A phenylalanine sits one residue from the end of the target chain, offering a binder an aromatic ring at the edge of a site made of a strand and its neighbouring loops. The target is SecB, a preprotein translocase subunit from Eubacteriales, and the binder is a 66-residue miniprotein. All structures here are computed, and every shift in binding comes from prediction, not experiment.

Target sequence: MIDLEKTMVREIKYVNKLGDNATINLESSIKYDSNYNKKEQQSLGKVFLKVGDEDGKKDFYLSIEFHGVFHVDEDLEADVVSNETYKLLYPHLQAYVSSVTALSGIPPLRLPSFQ

Starting binder: MKKLFNVELKYIYNGKEYTVPARFELDSEGKEITIKLQIDELVPSKVVFDLLNQLLDMAEEEIKKQ

Structure prediction before any mutation:
Amino acid sequence: MIDLEKTMVREIKYVNKLGDNATINLESSIKYDSNYNKKEQQSLGKVFLKVGDEDGKKDFYLSIEFHGVFHVDEDLEADVVSNETYKLLYPHLQAYVSSVTALSGIPPLRLPSFQ
Amino acid sequence: MKKLFNVELKYIYNGKEYTVPARFELDSEGKEITIKLQIDELVPSKVVFDLLNQLLDMAEEEIKKQ
């Protein structure tokens, strides 16, 4: 049994300096790190999201470091814990991104779901 | 694996529908996913995020095929 106990946004950066019209050259990326402490039955998941200008122009970007703290009740291998915690944490990031973008006055961004 | 797509996107601005060509690139390996979007034509900034969401939906469909 793996339970998500806590989520935290450790860092968020948001810039929207788009003028009236724009060309679009945007890059979005997601990276996940998992640190499993089997002895303490705890795992820390970190998702790094970036959405923004690929070429370093900062007309629009969103950058988030998002954490989840998990309790791991079972004797599991690290790669299993990494995969399962990512599946549990990612929907919370999706919801957070949708909410923060909507509150910022733009259409909510819908991050892709994974299988 | 890197895949390149040429697509046509649609947006509505001031009650009129427009079609704009776009390119996007999907690069997915394990838990790392990169999506690049390029539209060379000027579009109203109000519609940028609707166009981005259309491409994110297409990327989701492509990821699910793998």

Binder residues 33 to 39 form a strand that pairs, backbone to backbone, with target residues I24 to I30. A binder helix lies alongside, running from S45, near target G19, to I63, against that phenylalanine, target F114. Each variant is compared with the working design, the best so far, and substitutions always refer to the binder.

T34S+E60W is predicted to impair binding. S34 trades contact with target E27 for a backbone hydrogen bond at target S28. W60 reaches target F114 but gives up a hydrogen bond to target S113, while binder I33 and I63 lose F114, perhaps displaced by the indole.

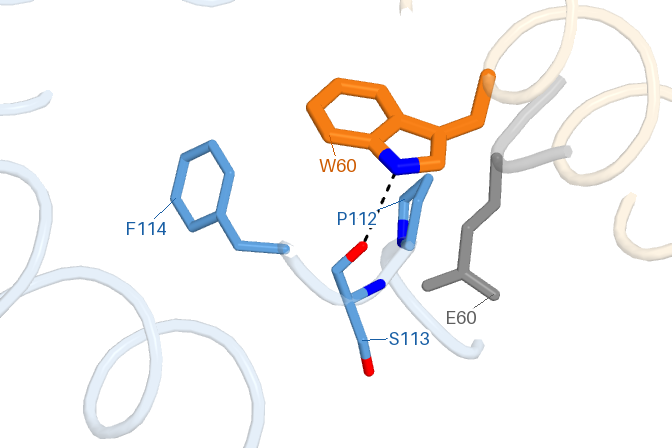
E60W beside target P112, S113 and F114, with the old side chain gray, the new one orange and target residues blue. Each close-up shows one of several predicted models, with close polar atoms joined by dashes; the description keeps to bonds found in a majority of the models.

I35H+I39L is predicted to destabilize the complex. Both positions keep their strand pairing, and H35 adds a hydrogen bond to target S28, but binder L42 and V48 lose contact with target T23 and L18, respectively. Either a polar ring at 35 or altered branching at 39 could be responsible.

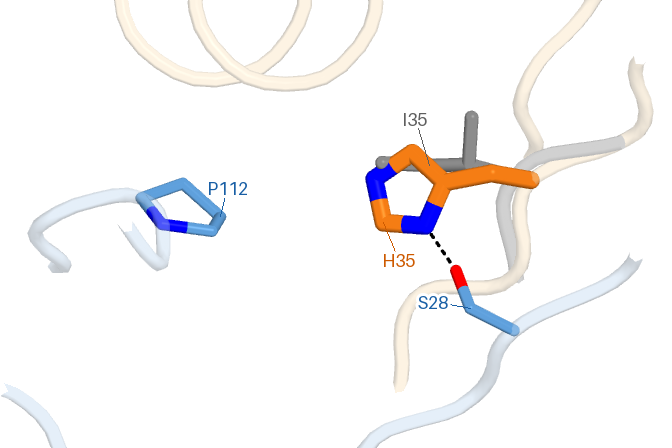
I35H with target S28 and P112.

F49L alone is predicted to be damaging. The helix phenylalanine touches target L18, F60, I106 and P107, whereas leucine reaches only the last two. In this setting, the smaller side chain appears to leave a hydrophobic patch underfilled.

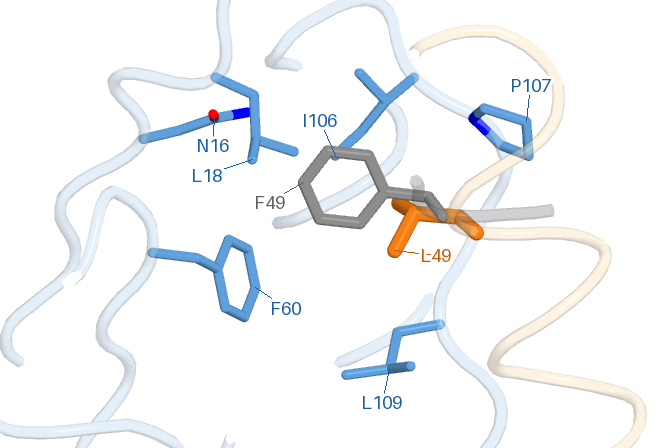
F49L among target N16, L18, F60, I106, P107 and L109.

E32D is predicted to improve binding, and it enters the working design. At the start of the binder strand, glutamate only grazes target I30 and K31, while the shorter aspartate rests against that lysine. Binder I35 also gains target F114, and binder F49 exchanges target L18 for T101 and P108. The benefit may come from a small resettling of the interface, despite binder E60 losing its hydrogen bonds to target S113.

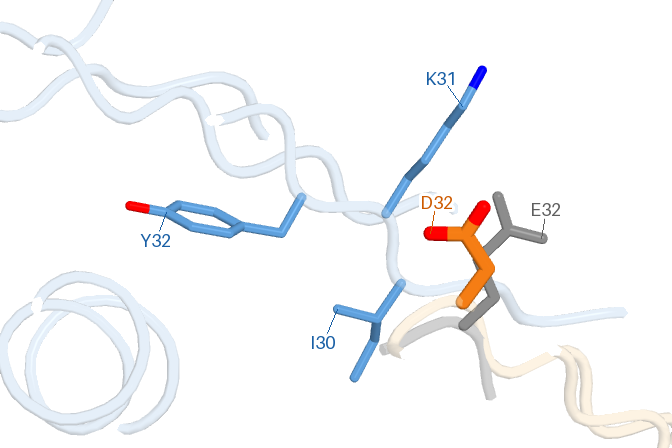
E32D near target I30, K31 and Y32.

On this background, I35M+F49L is predicted to stabilize the complex, and both substitutions are carried forward. Flexible M35 lies against target S28 as well as F114. L49 touches fewer residues than phenylalanine but holds target F60, I106 and P108, and binder L52 now reaches F60 too. Since F49L fared poorly before, its effect probably depends on D32, M35 or both.

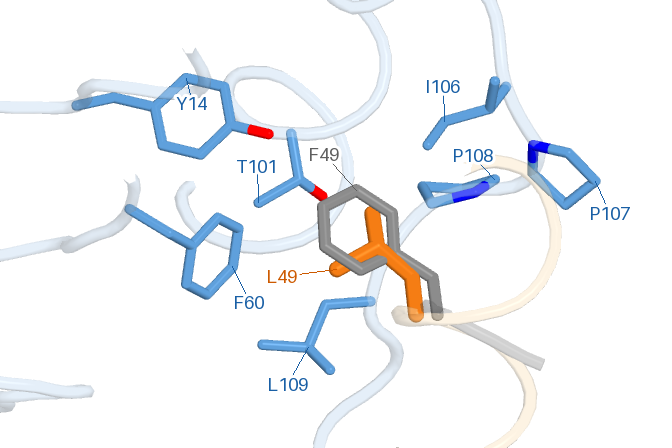
F49L with target Y14, F60, T101 and I106 to L109.

A large loss of binding is predicted for I33V+P44S. Valine keeps the backbone bond to target I30 but falls short of target F114, which binder E60 also loses. Position 44 hardly meets the target either way, though removing proline may loosen the loop before the helix.

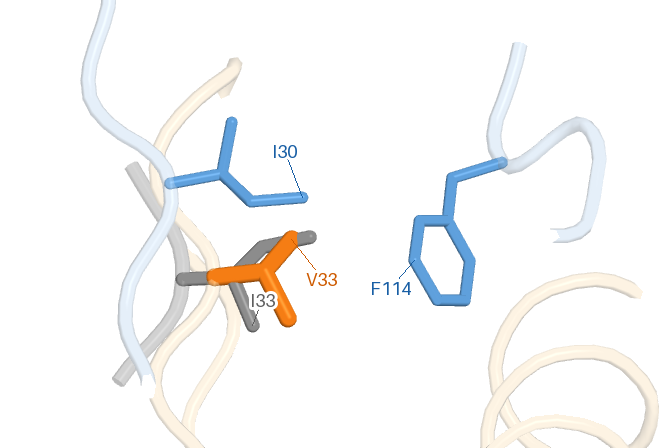
I33V with target I30 and F114.

I39V is predicted to destabilize the complex severely. Like isoleucine, valine pairs with target I24 and touches its side chain, so the local contacts do not explain the size of the effect. Farther away, binder L49 loses target P108 and binder E60 loses target F114, suggesting that one missing carbon shifts the helix.

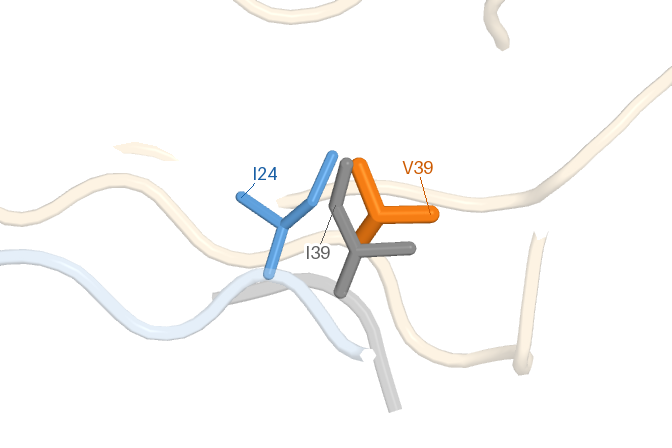
I39V against target I24.

L37F+Q38V is predicted to be advantageous, and the pair joins the working design. F37 keeps the backbone bond to target L26, and V38, like the glutamine, remains at the fringe near target I24. No substantial contact appears. Both new residues suit β-strands, so a firmer binder strand is one possible explanation.

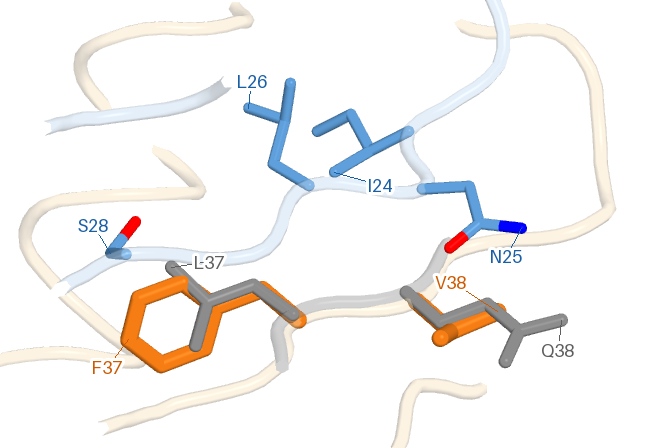
L37F+Q38V opposite target I24, N25, L26 and S28.

K36V+E60M is predicted to be highly damaging, and the variant cannot be placed reliably on the target. In the working design, K36 lies against the oppositely charged target E27, and E60 against target P112 to F114. Both charges are removed, but their separate costs are unknown.

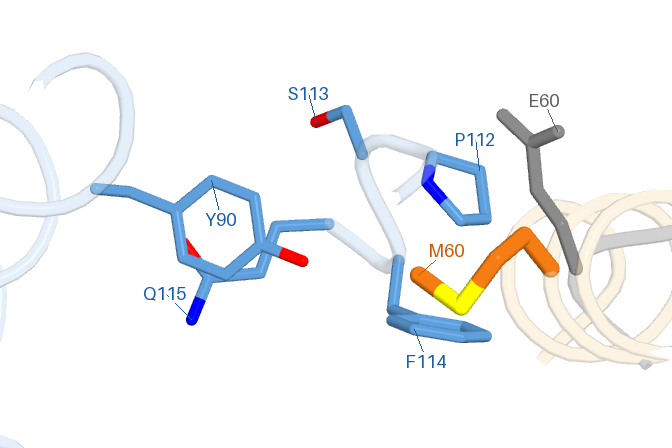
E60M, overlaid on the earlier design's pose, with target Y90 and P112 to Q115.

L52F+L56W is predicted to impair binding. In the middle of the helix, F52 keeps the leucine's partners, target I24, L26, F60 and L109. W56 extends its reach to target V51, V97, R110 and L111, while binder M35 loses target S28. Two larger rings may crowd the interface despite touching more of it.

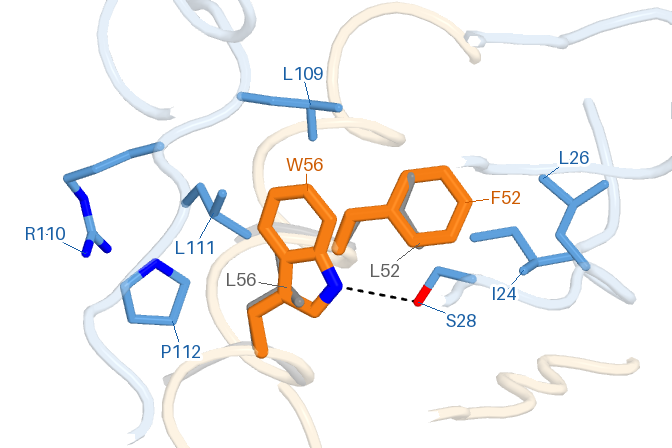
L52F+L56W among target I24, L26, S28 and L109 to P112.

For V38R+I39V, the prediction is a strongly destabilized complex. R38 stays peripheral and V39 still meets target I24, but binder K31 loses contact with target Y32 and S82. Because I39V alone has a similarly large effect, the arginine need not be at fault.

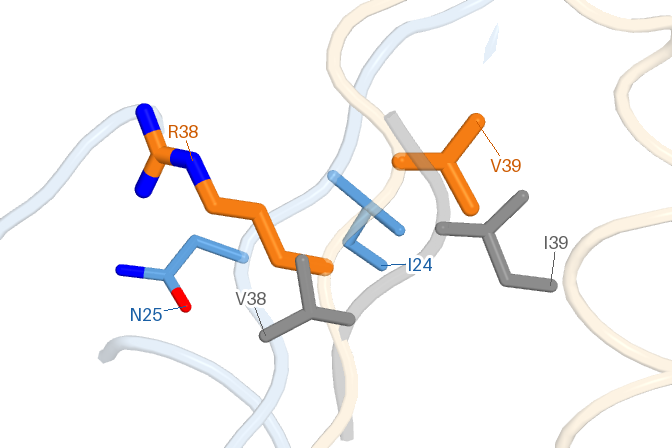
V38R+I39V beside target I24 and N25.

S45E+I63L, which alters both ends of the helix, is predicted to impair binding sharply. Serine hydrogen-bonds to the backbone of target G19; glutamate loses that bond and brings a negative charge against target D20. L63 still touches target F114, making position 45 the likelier cause, though it is not tested alone.

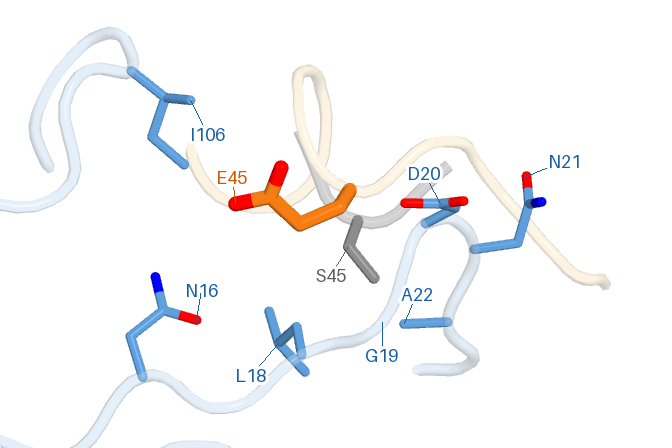
S45E with target N16, L18 to A22 and I106.

K31Y is predicted to be tolerated, without gain, so lysine stays. In the loop before the binder strand, lysine hydrogen-bonds to target S82 and N83. Tyrosine drops those bonds but still touches target N83 and Y86, and its ring may compensate.

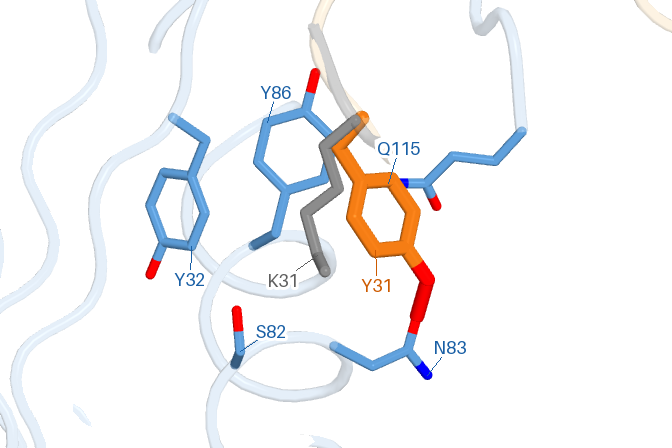
K31Y near target Y32, S82, N83, Y86 and Q115.

M35Q+V38W is predicted to destabilize the complex greatly, leaving no trustworthy model of the bound state. Glutamine puts a polar amide where methionine met target S28 and F114, and tryptophan adds bulk at a peripheral strand position. Either could disturb the pairing.

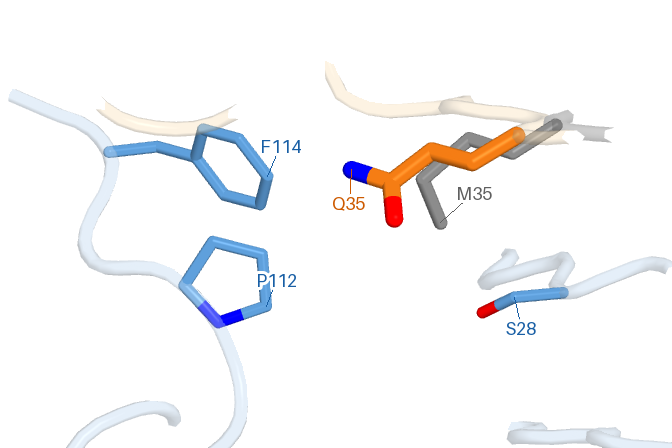
M35Q with target S28, P112 and F114.

L56F leaves predicted binding essentially unchanged and is not adopted. The ring keeps target L109 and P112 and adds S28 and L111. There seems to be room for it, but the extra contact brings no net reward.

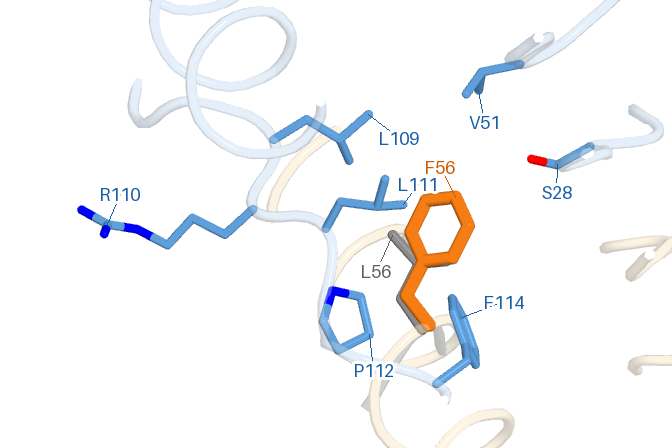
L56F among target S28, V51, L109 to P112 and F114.

F37E+L52N is predicted to be very damaging. E37 keeps its strand pairing and gains a hydrogen bond to target S28, but N52 retains only target L109, abandoning I24, L26 and F60. Binder M35 also loses target F114. A new hydrogen bond probably cannot repay the cost of placing polar groups in this greasy region.

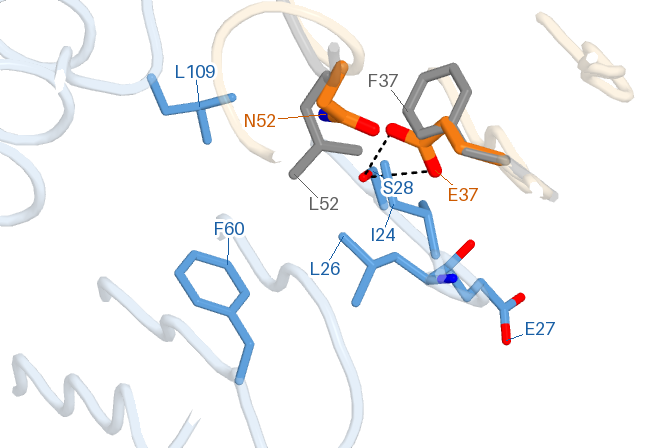
F37E+L52N with target I24, L26, E27, S28, F60 and L109.

E41F+L56F is predicted to be neutral, and the working design stands. Loop position 41 only brushes target A22 and T23 with either side chain. F56 again reaches target S28 and L111, this time without L109, and the outcome matches L56F alone.

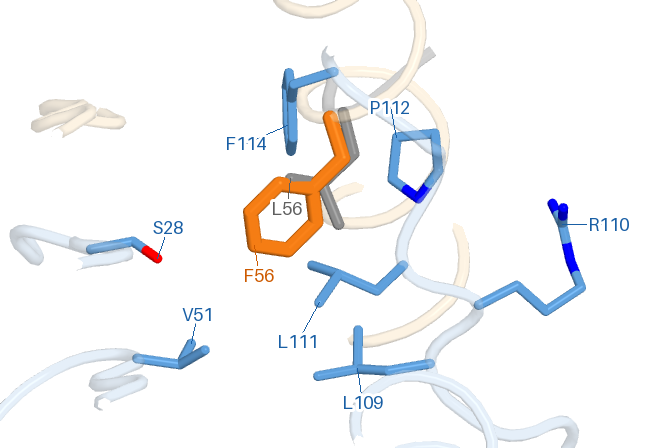
L56F beside target S28, V51, L109 to P112 and F114.

With E41A+L56Q, binding is predicted to suffer badly. A41 remains marginal. Q56 hydrogen-bonds to the backbone of target R110 but loses target L109, and binder L52 loses target F60. Given how little position 41 touches, the loss of a hydrophobic side chain at 56 is the more plausible cause.

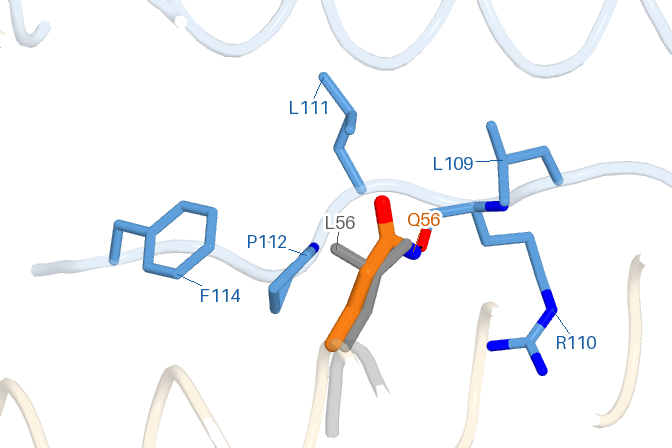
L56Q with target L109 to P112 and F114.

E41Q makes no appreciable difference to predicted binding and is set aside. The amide skims target A22 and T23 just as the carboxylate does, suggesting that the charge here matters little.

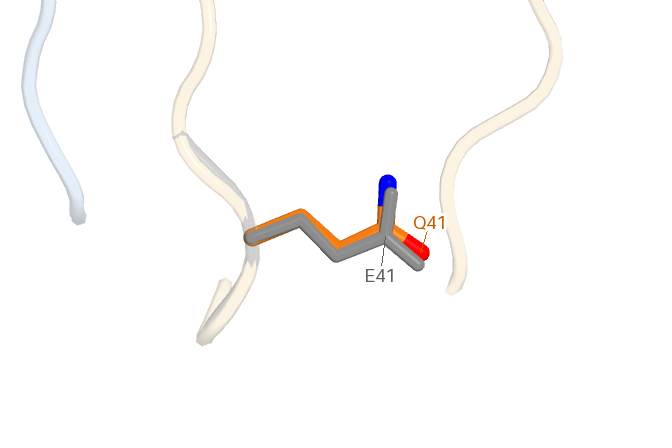
E41Q, with no target residue close enough to be drawn.

The best design overall carries E32D+I35M+L37F+Q38V+F49L. It is predicted to bind far better than the starting design, and its interface is modelled with confidence.

Final binder: MKKLFNVELKYIYNGKEYTVPARFELDSEGKDITMKFVIDELVPSKVVLDLLNQLLDMAEEEIKKQ

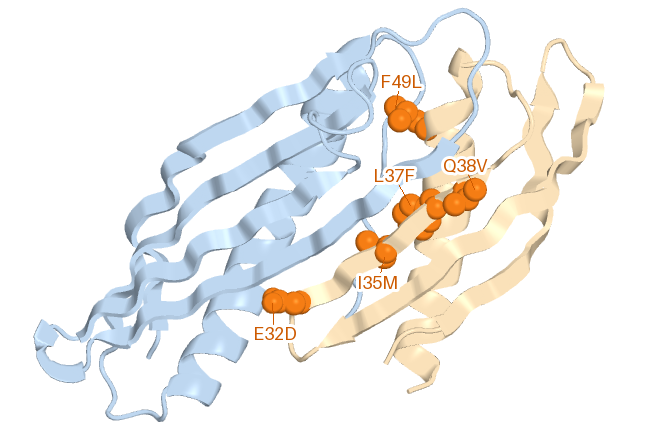
The final complex, with the target pale blue, the binder pale orange and the side chains that differ from the start as orange spheres.

For this target, the predictions favor a binder strand paired with target I24 to I30, beside a helix with a hydrophobic face. On the strand, they favor aspartate at 32, phenylalanine and valine together at 37 and 38, and isoleucine at 39, where even valine is costly. Binder I33, M35, E60 and I63 gather around target F114. On the helix, leucines at 49 and 52 cover the patch around target F60, although L49 is favored only alongside D32 and M35, and position 56 takes leucine or phenylalanine against target P112.

Polar contacts flank this core: binder S45 bonds to the backbone of target G19, binder K36 meets target E27, and binder N53 and D57, which were never varied, engage target R110. Positions 31 and 41 appear to allow some freedom. Though much of the evidence comes from paired substitutions, the predictions argue against polar side chains at 35, 37, 52 and 56, shorter ones at 33 and 39, glutamate at 45, large rings at both 52 and 56, and stripping the charges from 36 and 60 together.